Nanobody substitutions against a bacterial cold shock protein

A lone tryptophan marks the binding site on this bacterial cold shock protein, lying on a sheet beside several phenylalanines. Nothing here was measured in an experiment: all structures and binding effects are computed predictions.

Target sequence: MAVFLHSGCRTSGQNLREERKREAMPEGKVKWFNEQKGFGFIEKDEGGDVFVHYSAIQSSGFKTLYEGQRVSFEVQTGQKGPAAVNVKPI

Starting nanobody: QVQLQESGGGLVQAGGSLRLSCAASGSTIINYLMGWYRQAPGKQRELVAVIYDDFLYAADSVKGRFTISRDNAKNTVYLQMDSLRPEDTAVYYCNARDMDDPFIQYWGQGTQVTVSS

Folding the sequences together gives this model.
Amino acid sequence: MAVFLHSGCRTSGQNLREERKREAMPEGKVKWFNEQKGFGFIEKDEGGDVFVHYSAIQSSGFKTLYEGQRVSFEVQTGQKGPAAVNVKPI
Amino acid sequence: QVQLQESGGGLVQAGGSLRLSCAASGSTIINYLMGWYRQAPGKQRELVAVIYDDFLYAADSVKGRFTISRDNAKNTVYLQMDSLRPEDTAVYYCNARDMDDPFIQYWGQGTQVTVSS
């Protein structure tokens, strides 16, 4: 089990593929969010826009977002295209 | 299940106009978030405009030049594109998102818009 263990790869450099796989938690900035209709769009740091519904917001309180707010999220993907899920303020 | 068919794309000179149409079948689109997206070669698909109920949005890059509208009786969404620029060249896609279950969405096959200088 040599490659995946990469015992010599526990360097501070953090160049392991595992670290890059965790980058599946994209970050972005809320482009706009309409509280009355319950949806908006996030501008991803990688480029492009992704839809967000209020039900995907992970908050202990009021489920809303604000223009310019930094968020982390997951992108639900597939043949039907992306939507943000597990959206959290950061 | 919704099927979307775009039409109205083509070649146009800068400063010209086109109107894109997106005809929907299989379900009424009255409760859907309807939108236009575009993708230029080598770029990610970007939002152009959306319409839902009385809410309208157009991206800053097209605001004042592009207008989204819908005709519920014809089950059709339009994108009026005025003052076209070469940077508007892209494949334009229609999208329908079910606002009762927003992870359900449908895409058209796309229509090419080419703006020559």

Numbering runs sequentially along each chain, without an antibody scheme. Substituted residues belong to the binder, and the residues they touch belong to the target. Each mutant was made from, and compared with, the incumbent, the best design so far, initially the starting nanobody.

1. D54->Y replaced a CDR2 salt bridge partner of target K37, and M99->I changed a CDR3 residue resting on F39 and F51. The predicted effect on binding was to reduce it. No reliable pose emerged. Losing a charge pair or stiffening a flexible side chain could each have been responsible.

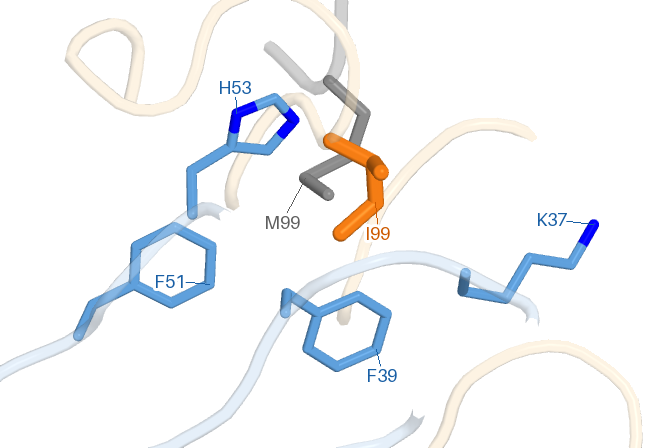
M99->I near target K37, F39, F51 and H53, with the old side chain gray, the new one orange and target residues blue. The close-ups each come from a single predicted structure, whose polar contacts are dashed; a bond that most other predictions lack is treated as absent in the text.

2. F55->H altered a CDR2 ring lying against target W32, K37 and F39, while R97->K altered a CDR3 residue that touched F51 and hydrogen-bonded to the P82 backbone. In the model, the binder held the target less firmly, and its placement was uncertain. Lysine keeps the charge but lacks arginine's flat, multiple-donor tip, which may have mattered.

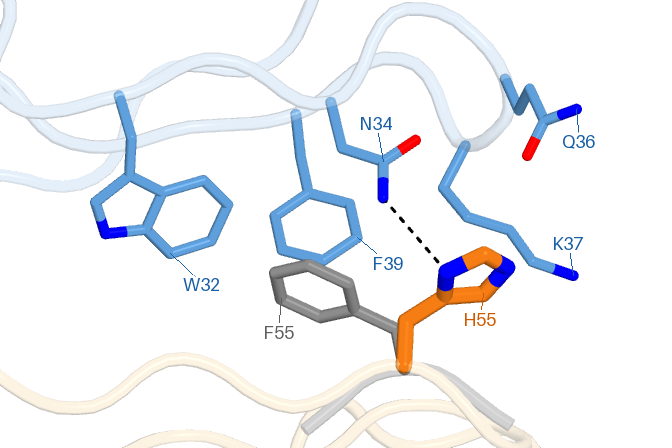
F55->H near target W32, N34, K37 and F39.

3. Y52->Q and F55->S removed two CDR2 rings that contacted target K37 and F39, the latter also reaching W32. This binder was expected to attach less firmly. With no dependable pose, lost cover over the target's aromatic face was only a possible cause.

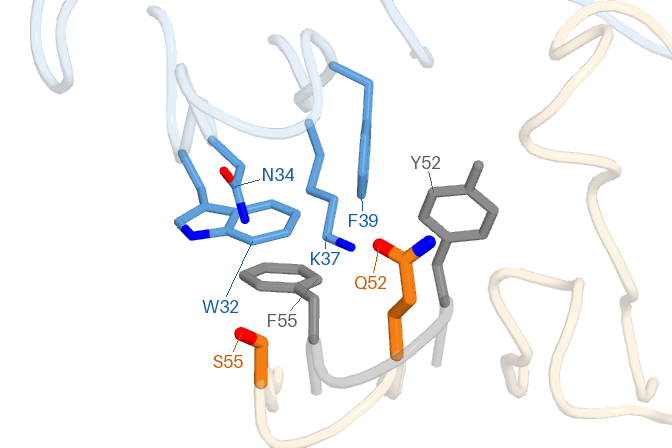
F55->S and Y52->Q near target W32, K37 and F39.

4. Y52->W and F55->W enlarged those same rings, and R97->S shortened the residue reaching target F51 and P82. The model indicated impaired binding and settled on no clear arrangement. Extra aromatic area evidently did not suffice, whether through crowding or the missing arginine.

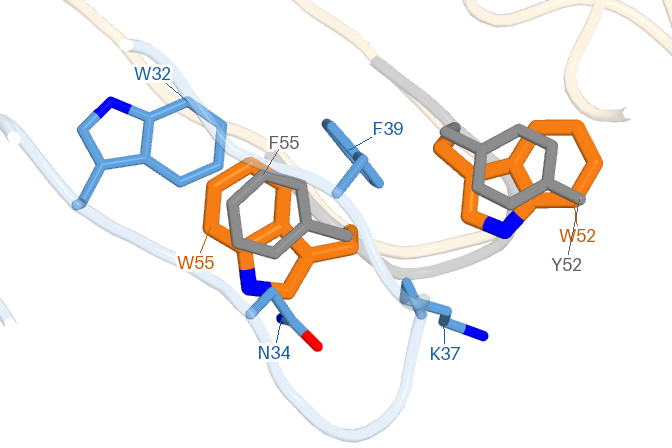
F55->W and Y52->W, laid onto the earlier pose, near target W32, K37 and F39.

5. L33->D put an acid in CDR1 where leucine had touched target F39 and F51, and F55->G deleted the ring beside W32. Predicted binding was essentially unchanged, so the incumbent stayed. The pose shifted: D33 formed a salt bridge with target K37, G55 made no lasting contact, and the binder's framework gained hydrogen bonds to K31, K44 and D49. These may have offset lost contacts with target F39, F41 and P82.

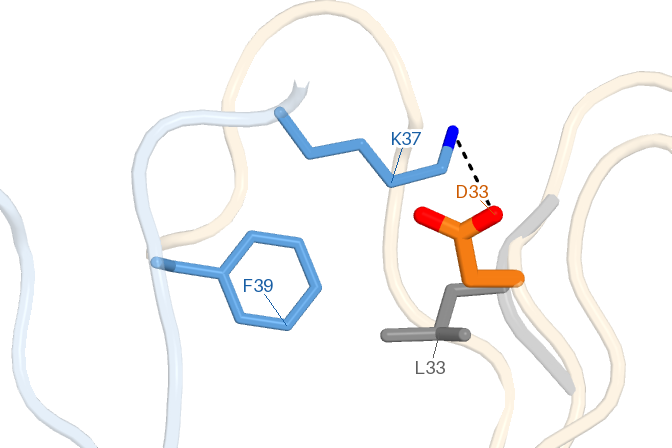
L33->D near target K37 and F39, with the old binder laid onto the new pose.

6. Y57->W enlarged a CDR2 ring on target W32, and R97->P removed the side chain bonding to P82. The modelled binder held the target far less firmly and could not be placed with confidence. Proline donates no hydrogen bonds and constrains the backbone, a plausible problem at the base of CDR3.

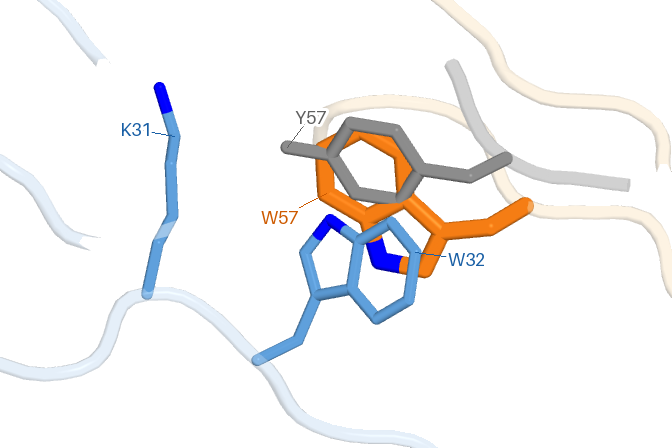
Y57->W near target K31 and W32.

7. Y52->Q took a ring off target K37 and F39, while F103->W enlarged the CDR3 ring on A83 and V85. Attachment was predicted to be weaker, with no trustworthy pose. Y52->Q had now appeared in two weakened mutants, which suggested a role for the tyrosine without isolating it.

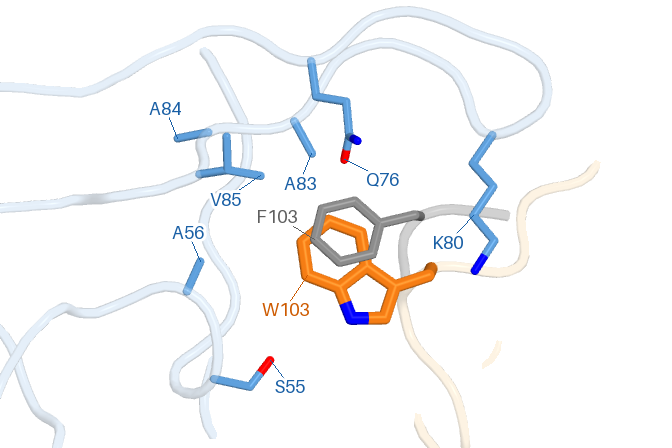
F103->W near target Q76, K80, A83 and V85.

8. L33->Y added bulk against target F39 and F51, and P102->T replaced a CDR3 proline touching F51 and H53. The computation gave severely impaired binding and an unresolved pose. Tyrosine may have crowded the phenylalanines, or threonine may have been too polar for its surroundings.

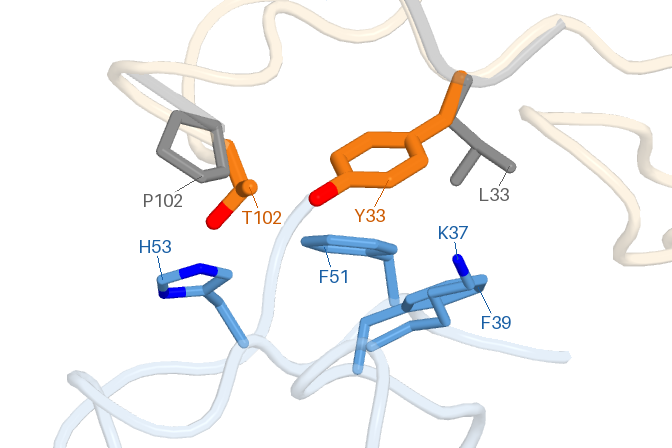
L33->Y and P102->T, laid onto the earlier pose, near target F39, F51 and H53.

9. Three substitutions fell in CDR2: V50->W against target W32 and F41, D53->Y at a salt bridge with K37, and Y57->T on W32. Their predicted effect was to reduce binding sharply. No credible complex resulted, leaving crowding, a lost charge and a lost ring as competing explanations.

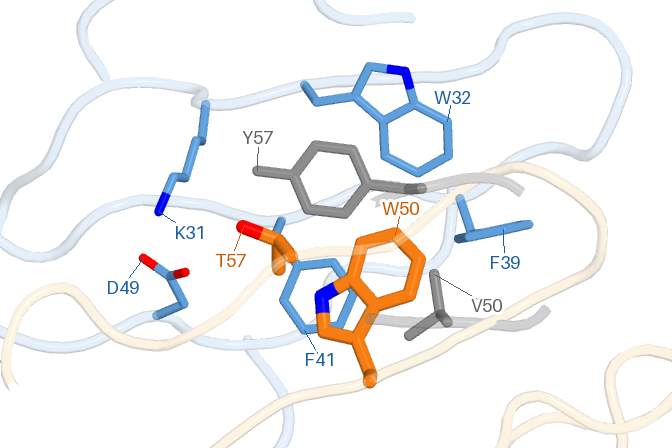
V50->W and Y57->T near target W32, F39 and F41.

10. L33->N placed an amide where leucine had met target F39 and F51, and P102->F placed a ring by F51 and H53. The binder was computed to hold the target less firmly. Its position was ill defined, so contacts could not explain the loss.

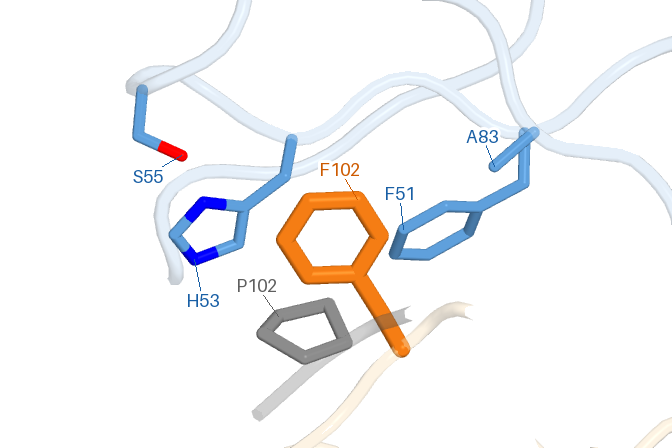
P102->F near target F51, H53 and A83.

11. F55->W enlarged the ring on target W32, K37 and F39. Q105->W replaced a CDR3 glutamine that touched K80 and G81 and hydrogen-bonded to the K80 and P82 backbone. Weaker attachment was predicted, without a firm pose. Either tryptophan may have been too bulky.

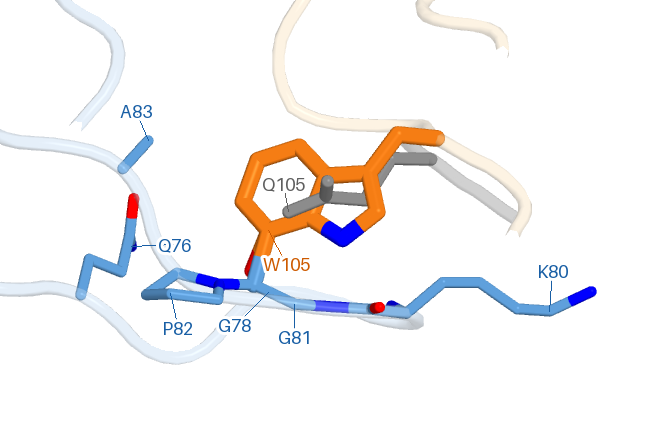
Q105->W near target K80, G81 and P82.

12. P102->I changed the proline on target F51 and H53, and Q105->A removed the amide bonding to K80 and P82. The model indicated greatly improved binding, and this mutant became the incumbent. I102 kept both of proline's partners. Binder A105 and F103 each formed a backbone-to-backbone hydrogen bond with target Q79, and binder R97 gained packing and a hydrogen bond at G81. Removing the proline's constraint, the glutamine's bulk or both probably let CDR3 settle along this target loop.

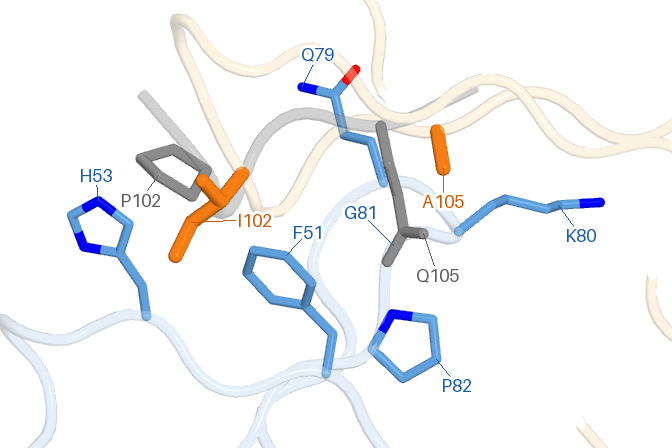
Q105->A and P102->I near target F51, H53 and Q79 to P82.

13. V50->E put an acid against target W32 and F41, and R97->E reversed the charge of the residue bonding to G81 and P82. The predicted effect was a steep reduction in binding, with no convincing pose. Carboxylates are costly to bury against rings and cannot donate hydrogen bonds to backbone carbonyls, so both were suspect.

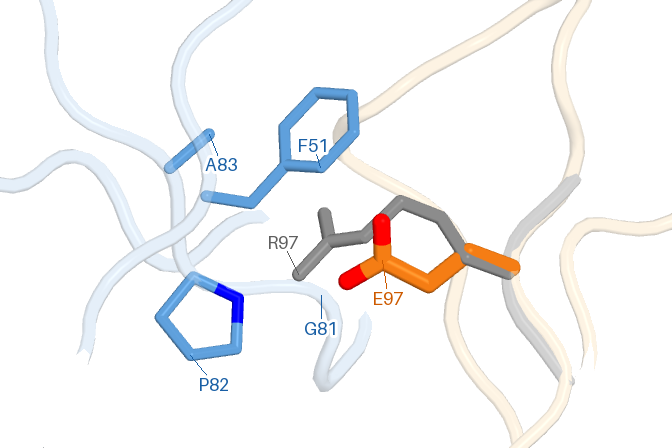
R97->E, laid onto the earlier pose, near target F51, G81 and P82.

14. M99->F set a rigid ring on target F39 and F51, and A105->Q restored glutamine where the backbone bonded to Q79. The modelled binder held the target much less firmly, and its docking was uncertain. Glutamine may have disturbed the loop pairing, although phenylalanine could also have fitted poorly.

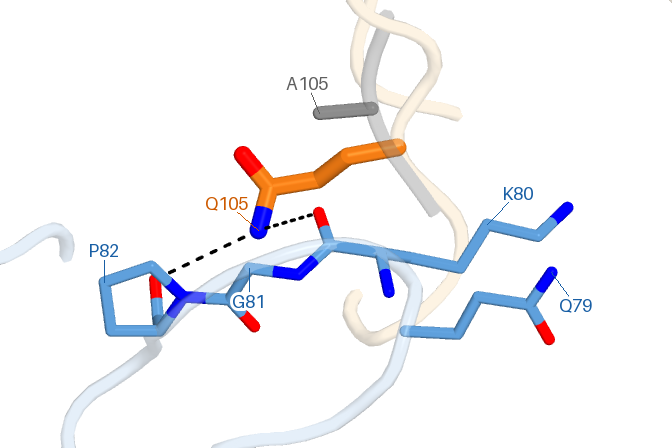
A105->Q near target Q79, K80, G81 and P82.

15. Y57->F removed just a hydroxyl from the ring on target W32, while R97->E again changed the partner of F51, G81 and P82. The binder was expected to attach far less firmly and had no well-defined pose. Since the first substitution was mild, the charge reversal seemed the likelier cause.

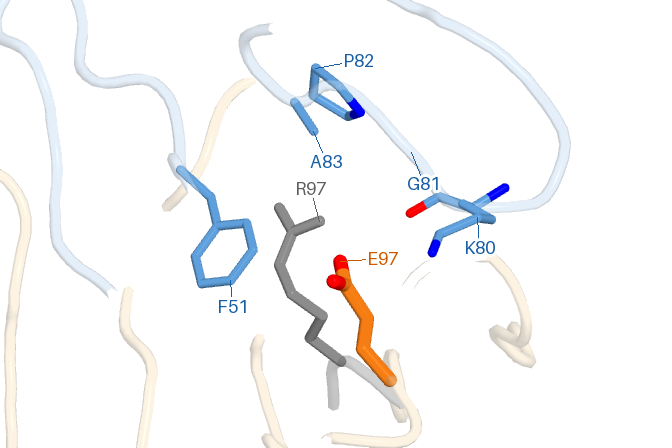
R97->E near target F51, G81 and P82.

16. Y57->R exchanged the ring on target W32 for a cation, and I104->T made a CDR3 residue touching Q79 more polar. The computation gave improved binding, and both substitutions entered the incumbent. R57 still lay on W32, while T104 only grazed Q79 and G81. Arginine stacks well on tryptophan, and its charge may have eased the new proximity of two acids, binder D60 and target E67. Threonine's share was unknown.

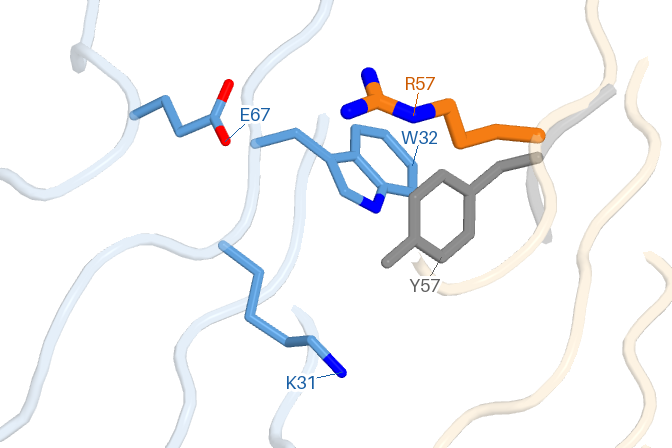
Y57->R near target K31, W32 and E67.

17. D53->S removed a salt bridge with target K37, and R57->Y restored tyrosine at W32. F103->D replaced a residue that by now touched Q76, A83 and V85 and paired backbones with Q79 and G81. The predicted effect was to reduce binding greatly. In a shifted pose, S53 lost steady contact, Y57 moved to target K31 and D49, and D103 formed a salt bridge with K80. The new polar contacts apparently could not replace those surrendered.

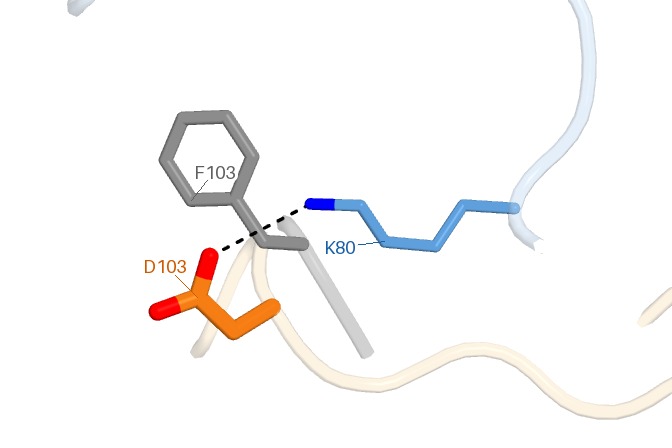
F103->D near target K80, with the old binder laid onto the new pose.

18. L33->A trimmed a leucine then touching target F39, F41 and F51. I30->S in CDR1 and D101->N in CDR3 changed residues with no persistent contact. The binder was predicted to hold the target more firmly, and all three substitutions were kept. None of the new residues steadily touched the target, but binder V50 traded F41 for F39. Alanine may have made room, though the contacts did not clearly explain the gain.

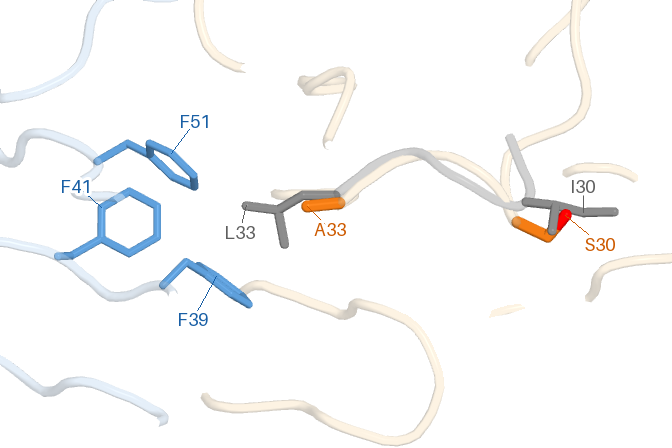
L33->A and I30->S with target F39, F41 and F51.

Mutant 18 was the best design overall, with a confidently modelled interface and far better predicted binding than the start. It carried I30->S, L33->A, Y57->R, D101->N, P102->I, I104->T and Q105->A.

Final nanobody: QVQLQESGGGLVQAGGSLRLSCAASGSTISNYAMGWYRQAPGKQRELVAVIYDDFLRAADSVKGRFTISRDNAKNTVYLQMDSLRPEDTAVYYCNARDMDNIFTAYWGQGTQVTVSS

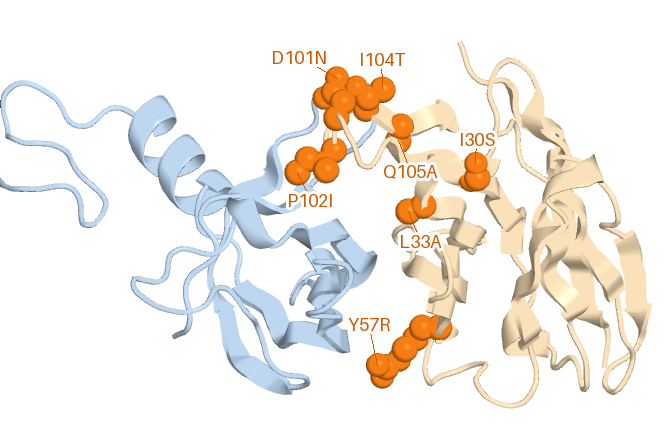
The final complex, with the target pale blue, the binder pale orange and side chains differing from the start as orange spheres.

Because substitutions always came in groups, preferences at single positions remained inferences. The predictions favored covering target W32, F39, F41, F51 and H53 with moderately sized nonpolar or aromatic side chains: binder Y37, L47, V50, Y52, F55, M99 and I102, with a small alanine at 33. Around this patch they favored binder D53 and D54 facing target K37, and binder R57 on W32, where it also formed a salt bridge with E67 in the final model.

Along the target loop from Q79 to P82, the predictions favored backbone hydrogen bonding, with arginine at binder 97, alanine at 105 and F103 resting on target Q76, A83 and V85. They disfavored every mutant that replaced binder R97 or Y52, introduced tryptophan, or put an acid at 50 or 103.